An arginine on a strand of the target, a Cro/C1-type HTH DNA-binding domain-containing protein from Bacillales, lay where the heavy and light chains of an antibody Fv met. Every gain, loss and tie described here, like every structure, was estimated by computation rather than measured.

Target sequence: MKYELGRCLLNERLMESGKSAEWLAKDLLIKPERIYDFIENKRVMPLKIAISIADSIGCDVGALYELIPNEYELKGE

Starting Fv: VH: QVQLVQSGAEVKKPGASVKVSCKASGYTFTRLAIHWVRQAPGQGLEWMGYINPHNGATKYNEKFKGKATMTSDTSASTAYMELSSLRSDDTAVYYCARGQRKAYYFKYWGQGTTVTVSS VL: DIVMTQSPSTLSASVGDRVTITCKASQSIYKMLAWYQQKPGKAPKLLISDASKLHSGVPSRFSGSGSGTEFTLTISSLQPDDFATYFCQQDVAAPLTFGQGTKLEIK

Modelled complex:
């Protein structure tokens, strides 16, 4: 893997967009507890959900997580 | 073992500047942010900001913008924090701390650097 | 900024006592709360993250609970090594903020 996923940035993106986790859950027709789980890093967003979240709040999908470079991937040796 | 070793205590006069270093070992320096936290005498902890050594990106607590400048030298596995235009209320212990992969709580701390600003 | 308020500011207790320290956040921080122990002249030591996750090397007499805006740190049977200052910290939003601290003193 070229990167590992780091901190989930969903809370930051929600705050920047002026939206709540509860609003997002309603917009996506999912329980708020699933959104809380993503924010708390208890679950990694499935790709379909990450794309939908990014669309709903108006950010890039890649902006939903910090990316941590893998040592082996960076070095290439 | 992950270790953060900071530079020694400093005594400065008002108006001077100081540069505190934080040398990291025991992990890949570029993977995780270095945060800076200050503690004034007898006071609590204040988060100052972080630097991500991978790309040099910084995030500052607004309170310290213009006061603190965070940099890193990846070849030396060392983070730096420079404090400018020192005043007596900048007297504090300054800690570096390493971030975690998924969160901003701190398992690894430097030993702290005491900066004393006095006339 | 998310304000973290600890109570009490100072707590006197005896070895063997059960003690509880409370941390309140000015808004929901979910479970994104850490607890630290600090002794004079030393850096803080991480005890608990994610409100209740006990870190390795931390005695099992320490426990944490809470979510949303109210959190507790409990020491089930106080030992001599536990006399220190304790801080909570939210990691949900920058600027990261700490409670003002609770000094646990020997009675």
């Amino acid at each position: 893997m070229k990167y590992e996923l780091g901190r989930c940035l969903l809370n930051e993106r929600l705050m920047e967009s002026g939206k709540s986790a509860e609003w997002l859950a309603k917009d996506l027709l999912i329980k708020p507890e699933r959104i809380y789980d993503f924010i708390e890093n208890k679950r990694v967003m499935p790709l379909k959900i990450a794309i939908s979240i990014a669309d709903s709040i108006g950010c890039d999908v890649g902006a939903l997580y910090e990316l941590i470079p893998n040592e082996y991937e960076l070095k290439g040796e | 073992q992950v270790q953060l070793v900071q530079s020694g205590a400093e005594v400065k006069k008002p108006g001077a500047s100081v540069k505190v270093s934080c040398k990291a070992s025991g992990y890949t320096f570029t993977r995780l942010a270095i945060h800076w936290v200050r503690q004034a005498p007898g006071q609590g902890l204040e988060w100052m900001g972080y630097i991500n050594p991978h790309n040099g990106a910084t995030k500052y607590n607004e309170k310290f913008k213009g006061k603190a400048t965070m940099t890193s030298d990846t070849s030396a596995s060392t983070a730096y924090m420079e404090l400018s235009s020192l005043r007596s209320d900048d007297t504090a212990v300054y800690y570096c701390a390493r971030g975690q992969r998924k969160a901003y709580y701190f398992k690894y701390w430097g030993q702290g650097t005491t900066v004393t600003v006095s006339s | 900024d998310i304000v973290m308020t600890q109570s009490p500011s100072t707590l006197s207790a005896s070895v063997g006592d059960r003690v509880t320290i409370t941390c309140k956040a000015s808004q929901s921080i979910y479970k994104m709360l850490a607890w630290y122990q600090q002794k004079p002249g030393k850096a803080p030591k991480l005890l608990i993250s994610d409100a209740s996750k006990l870190h390795s090397g931390v005695p099992s007499r320490f426990s944490g609970s809470g979510s949303g805006t109210e959190f507790t740190l409990t020491i089930s049977s106080l030992q001599p090594d536990d006399f220190a200052t304790y801080f909570c910290q939210q990691d949900v939003a920058a600027p990261l903020t700490f409670g003002q601290g609770t000094k646990l003193e020997i009675k």

Binder residues carry H: or L: for the heavy or light chain, and target residues have no prefix. Numbering is sequential along each chain. The arginine, Arg7, initially touched both CDR-H3 and CDR-L3, while CDR-H1 reached Glu4 and Pro69, and CDR-L1 covered the helix bearing Tyr36, Ile39 and Glu40. Each variant was built on and compared with the template, the best design up to that point.

A variant combining H:Thr28Phe, H:Lys102Pro and L:Met32Glu greatly underperformed in silico, and no reliable complex emerged. In the template, H:Thr28 had no stable contact, H:Lys102 hydrogen-bonded to Asn41 through its backbone, and L:Met32 lay against Ile39 and Glu40. Proline may have distorted CDR-H3, or glutamate may have repelled Glu40, but no edit could be blamed individually.

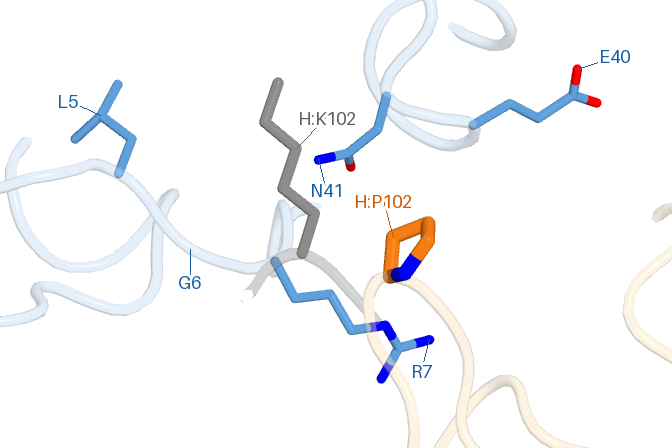
H:Lys102Pro is shown near Gly6, Arg7 and Asn41, with the old side chain gray, the new one orange and target residues blue. These views use one predicted model apiece and draw its polar contacts as dashes; only those that persist from model to model count as bonds in the text.

H:Arg31Lys underperformed in silico. The arginine had formed a salt bridge with Glu4 and a hydrogen bond to the Pro69 backbone, whereas the lysine variant could not be placed with confidence. Lysine retained the charge, so arginine's reach and branched hydrogen-bonding group probably mattered.

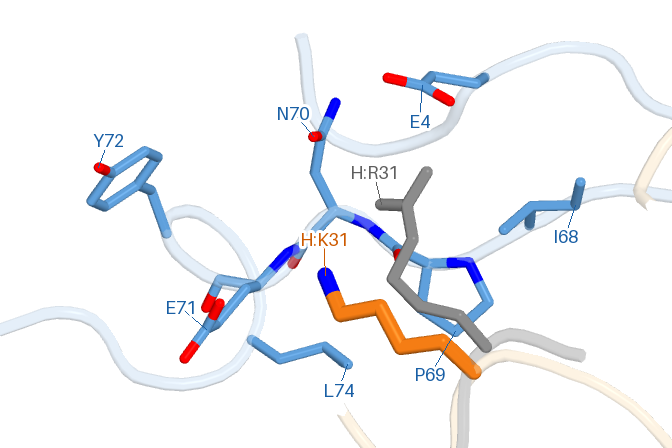
H:Arg31Lys is overlaid on the template's pose near Glu4, Ile68 and Pro69.

Together, H:Arg31Ser, H:Ala103Gly and L:Tyr30Arg underperformed by a wide margin in silico, leaving the binding geometry uncertain. Serine could not reproduce the Glu4 salt bridge, glycine may have loosened a loop that had only grazed Arg7 at that position, and arginine put a charge where tyrosine had covered Tyr36, Ile39 and Glu40. Their separate costs were unresolved.

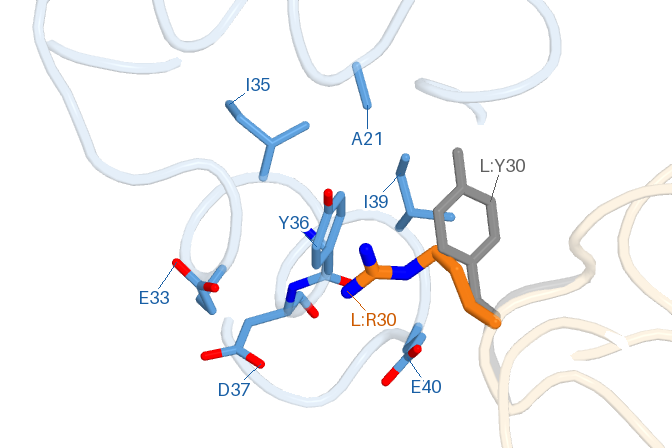
L:Tyr30Arg is overlaid on the template's pose beside Tyr36, Ile39 and Glu40.

L:Ala93Met performed on a par with the template in silico and was not retained. Alanine already touched Met15, and methionine extended the contact to Glu12 without evident benefit.

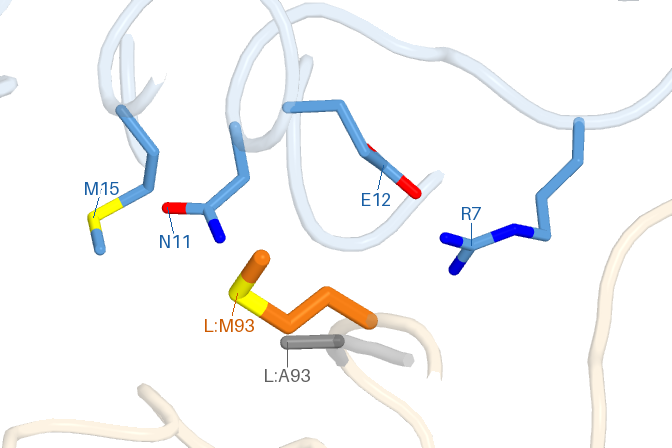
L:Ala93Met is shown with Asn11, Glu12 and Met15.

With H:Tyr104Val, the design underperformed in silico and had no dependable pose. Tyrosine had rested against Arg7 and Glu66 and hydrogen-bonded to the latter. Valine, short and without a hydroxyl, was presumably unable to fill either role.

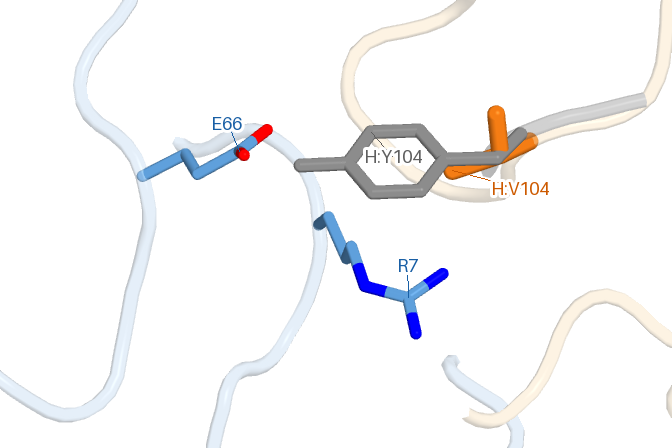
H:Tyr104Val is overlaid on the template's pose beside Arg7 and Glu66.

L:Tyr30Leu outperformed the template in silico and was carried forward. Leucine touched Tyr36, Ile39 and Glu40 just as tyrosine had, while neighboring L:Lys31 no longer sat close to the similarly charged Lys42. A compact aliphatic side chain may have fitted this helix better, and reduced repulsion may also have helped.

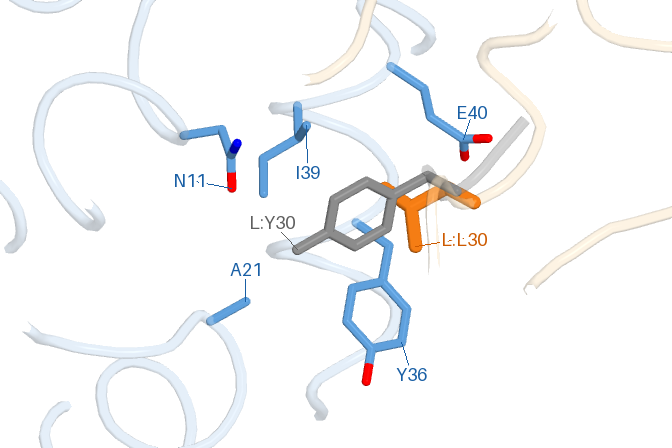
L:Tyr30Leu is shown against Tyr36, Ile39 and Glu40.

The H:Thr30Ile variant outperformed in silico and became the template. Threonine had only brushed Pro69, whereas isoleucine settled against Leu74, a plausible hydrophobic gain. Elsewhere, H:Arg31 gained contact with Glu71, and L:Asp91 formed a salt bridge with Arg7.

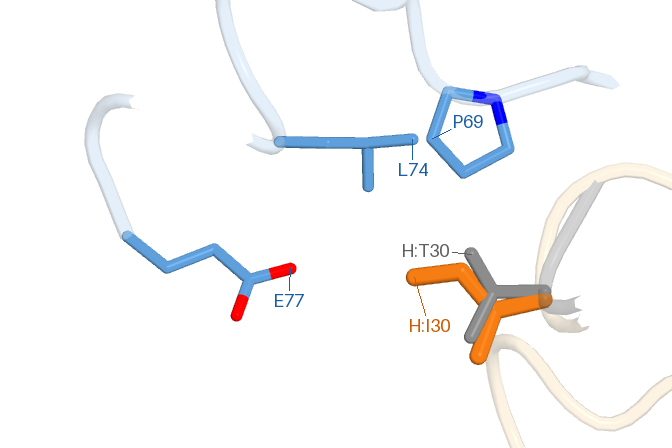
H:Thr30Ile is shown near Pro69 and Leu74.

The reversion L:Leu30Tyr underperformed in silico. Tyrosine reached Ala21 in addition to Tyr36, Ile39 and Glu40, and the salt bridge between L:Asp91 and Arg7 disappeared. Leucine was thus preferred in both backgrounds, suggesting that fit mattered more here than breadth of contact.

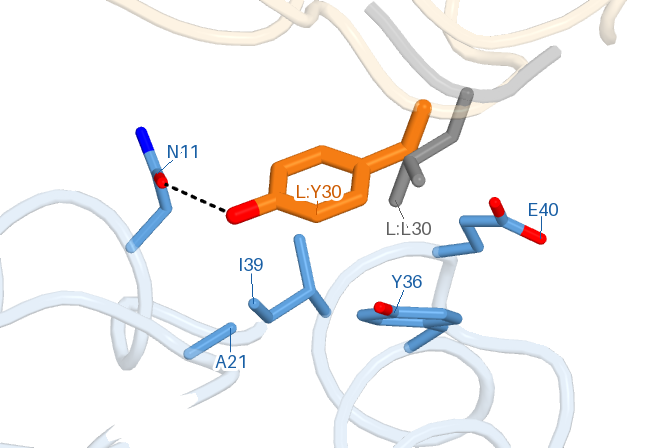
L:Leu30Tyr is shown with Ala21, Tyr36, Ile39 and Glu40.

L:Ala94Thr made no appreciable difference in silico, so the template stood. Alanine had no persistent contact, and threonine only skimmed Glu12, apparently too lightly to matter.

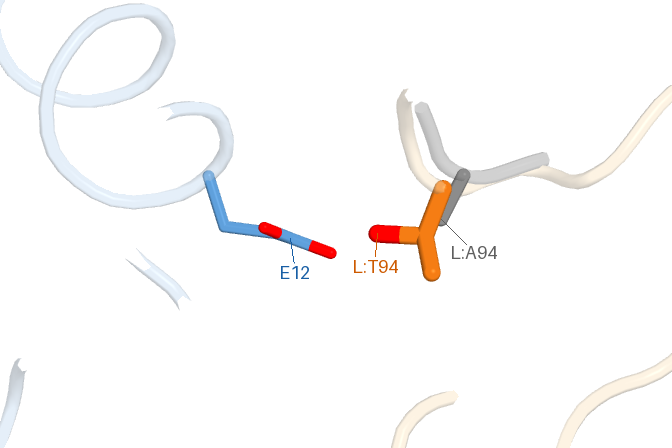
L:Ala94Thr is shown beside Glu12.

H:Arg31Ala underperformed the template in silico. By this stage, the arginine paired with Glu4 and Glu71, lay against Ile68 and Leu74, and hydrogen-bonded to the Pro69 backbone. Alanine kept only a faint contact with Ile68, and L:Asp91 lost its salt bridge to Arg7. Like the lysine result, this pointed to a specific need for arginine.

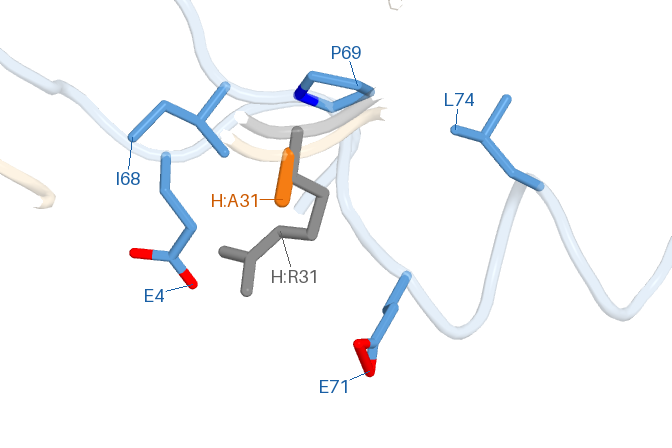
H:Arg31Ala is shown among Glu4, Ile68, Pro69, Glu71 and Leu74.

The H:His54Trp variant roughly matched the template in silico and was set aside. Either ring lay against Tyr3 and Pro69, so the larger one found no new partner. The salt bridge from L:Asp91 to Arg7 was lost here too, without a net penalty.

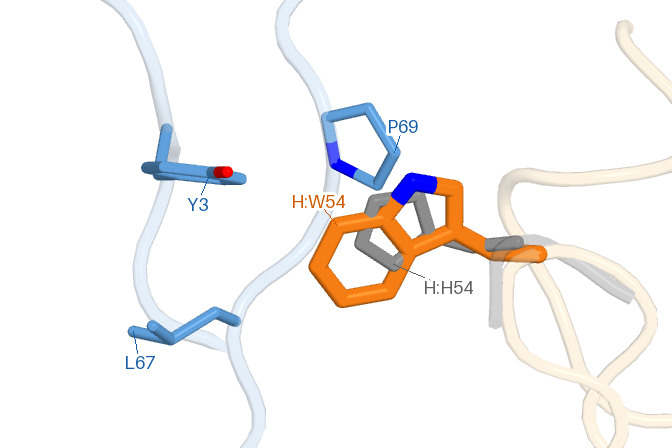
H:His54Trp is shown near Tyr3, Leu67 and Pro69.

Combining H:Leu32Val, H:Arg101Ser and H:Lys102Val gave a variant that severely underperformed in silico and could not be positioned reliably. H:Leu32 had scarcely reached Ile68, and H:Lys102 had contacted Gly6 and Asn41. H:Arg101 had paired with Glu4, leaned on Ile68 and hydrogen-bonded to the backbones of Leu5 and Arg7. Disruption of that arginine's network was a plausible cause, although no variant isolated it.

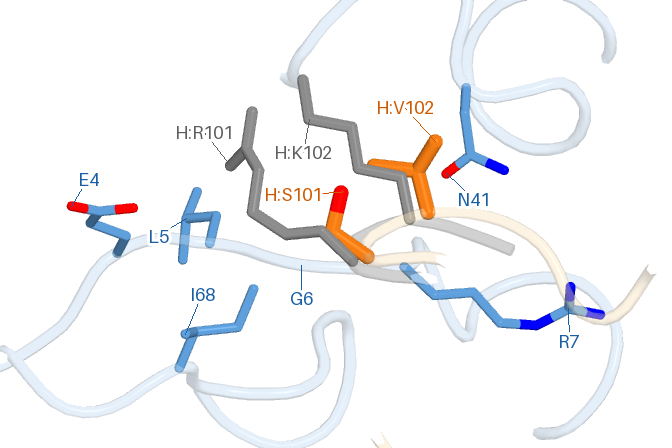
H:Arg101Ser and H:Lys102Val are shown with Glu4, Leu5, Arg7, Asn41 and Ile68.

L:Asp91Thr was about neutral in silico and was not adopted. Threonine gave up aspartate's salt bridge and backbone hydrogen bond to Arg7, and L:Val92 also lost its backbone bond to that residue. Meanwhile, H:Tyr104 shifted from Glu66 to Glu12, and H:Asn52 gained a hydrogen bond to Glu66. This rearrangement may have offset the losses.

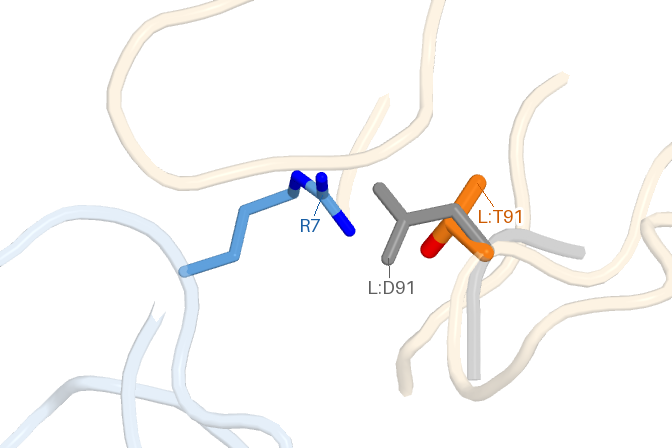
L:Asp91Thr is shown beside Arg7.

A variant carrying H:Arg31Lys, L:Asp91Asn and L:Ala93Asp underperformed in silico. Lysine retained only the Ile68 contact, asparagine replaced the Arg7 salt bridge with a hydrogen bond, and aspartate still touched Met15 but brought negative charge near Glu12. New contacts from H:Ile30 to Pro69 and from H:Asn52 to Glu66 evidently did not compensate. The lysine edit had already been unfavorable alone, and repulsion from Glu12 may have added to its cost.

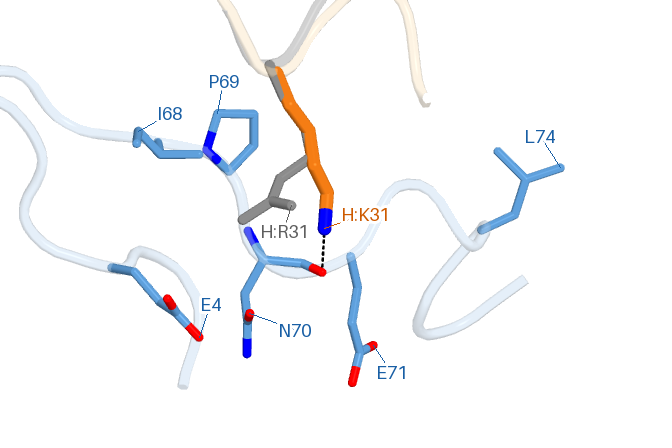
H:Arg31Lys is shown near Glu4, Ile68, Pro69 and Glu71.

In silico, H:Tyr104Asp underperformed heavily, yielding no trustworthy pose. It removed the ring that had lain against Arg7 and Glu66, along with the hydrogen bond to Glu66. Valine had lacked these too, but aspartate also introduced an acid near Glu66 and Glu12, where repulsion may have outweighed any attraction to Arg7.

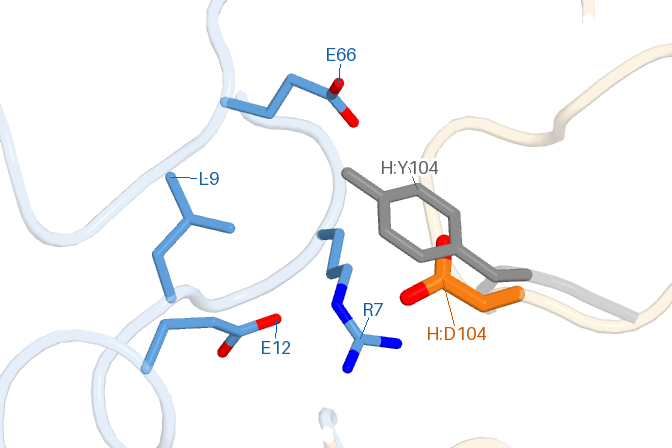
H:Tyr104Asp is overlaid on the template's pose near Arg7, Glu12 and Glu66.

Together, L:Met32Leu, L:Asp91Tyr and L:Ala93Asn outperformed the template in silico, and all were kept. Leucine preserved the contacts with Ile39 and Glu40, while tyrosine gave up aspartate's bonds and only grazed Arg7. Asparagine hydrogen-bonded to Asn11 and touched Glu12 as well as Met15. Nearby, the L:Ala94 backbone gained a hydrogen bond to Glu12, although the L:Val92 backbone lost one to Asn11 and H:Tyr104 no longer pressed against Glu66. A better polar match to the Asn11 helix may have contributed, but the gain belonged to the combination.

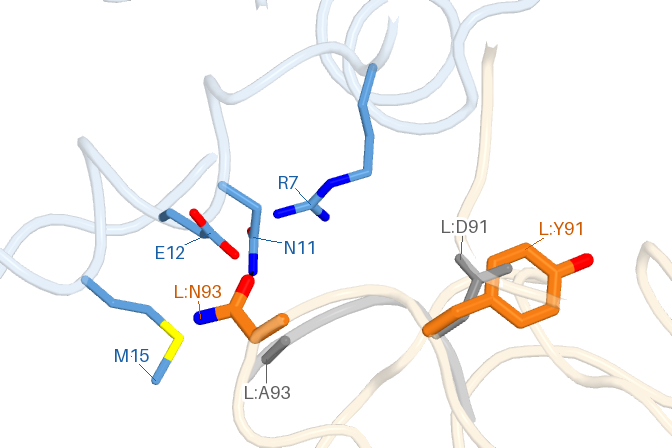
L:Ala93Asn and L:Asp91Tyr are shown with Arg7, Asn11, Glu12 and Met15.

That variant was the best overall and far outperformed the starting Fv in silico, with moderate confidence in its predicted interface. It carried H:Thr30Ile, L:Tyr30Leu, L:Met32Leu, L:Asp91Tyr and L:Ala93Asn.

Final Fv: VH: QVQLVQSGAEVKKPGASVKVSCKASGYTFIRLAIHWVRQAPGQGLEWMGYINPHNGATKYNEKFKGKATMTSDTSASTAYMELSSLRSDDTAVYYCARGQRKAYYFKYWGQGTTVTVSS VL: DIVMTQSPSTLSASVGDRVTITCKASQSILKLLAWYQQKPGKAPKLLISDASKLHSGVPSRFSGSGSGTEFTLTISSLQPDDFATYFCQQYVNAPLTFGQGTKLEIK

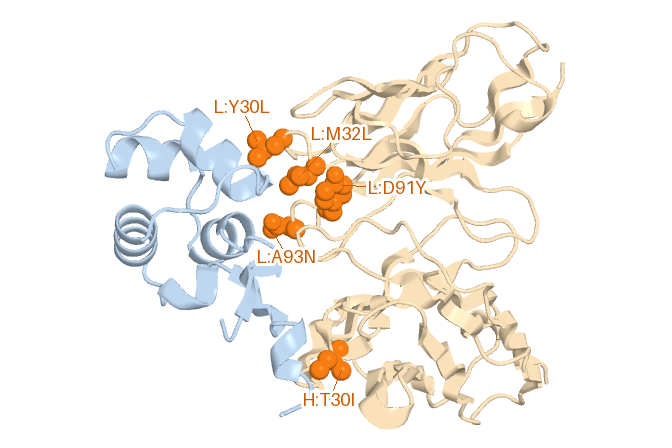
The final complex is shown with the target pale blue, the binder pale orange and side chains that differ from the start as orange spheres.

The predictions favored a heavy chain that met the target's acidic strands with arginines and a tyrosine. H:Arg31 engaged Glu4 and the Pro69 backbone, while H:Tyr104 lay against Arg7 and hydrogen-bonded to Glu66, and single edits supported both choices. H:Arg101 at Glu4 and H:Lys102 at Asn41 also appeared worth preserving, though that evidence came only from contacts and combined edits.

Around this core, the models preferred medium-sized aliphatic side chains, with H:Ile30 against Leu74 and L:Leu30 against Tyr36, Ile39 and Glu40. L:Leu32 on the same helix and a neutral, polar L:Asn93 facing Asn11 were favored as a set with L:Tyr91, and the light chain's salt bridge to Arg7 was dispensable. Extra bulk alone at H:54, L:93 or L:94 brought no clear benefit. The predictions argued against shortening H:Arg31, even to lysine, against removing the ring of H:Tyr104 and, more tentatively, against putting proline at H:102 or acidic side chains beside Glu12, Glu40 or Glu66.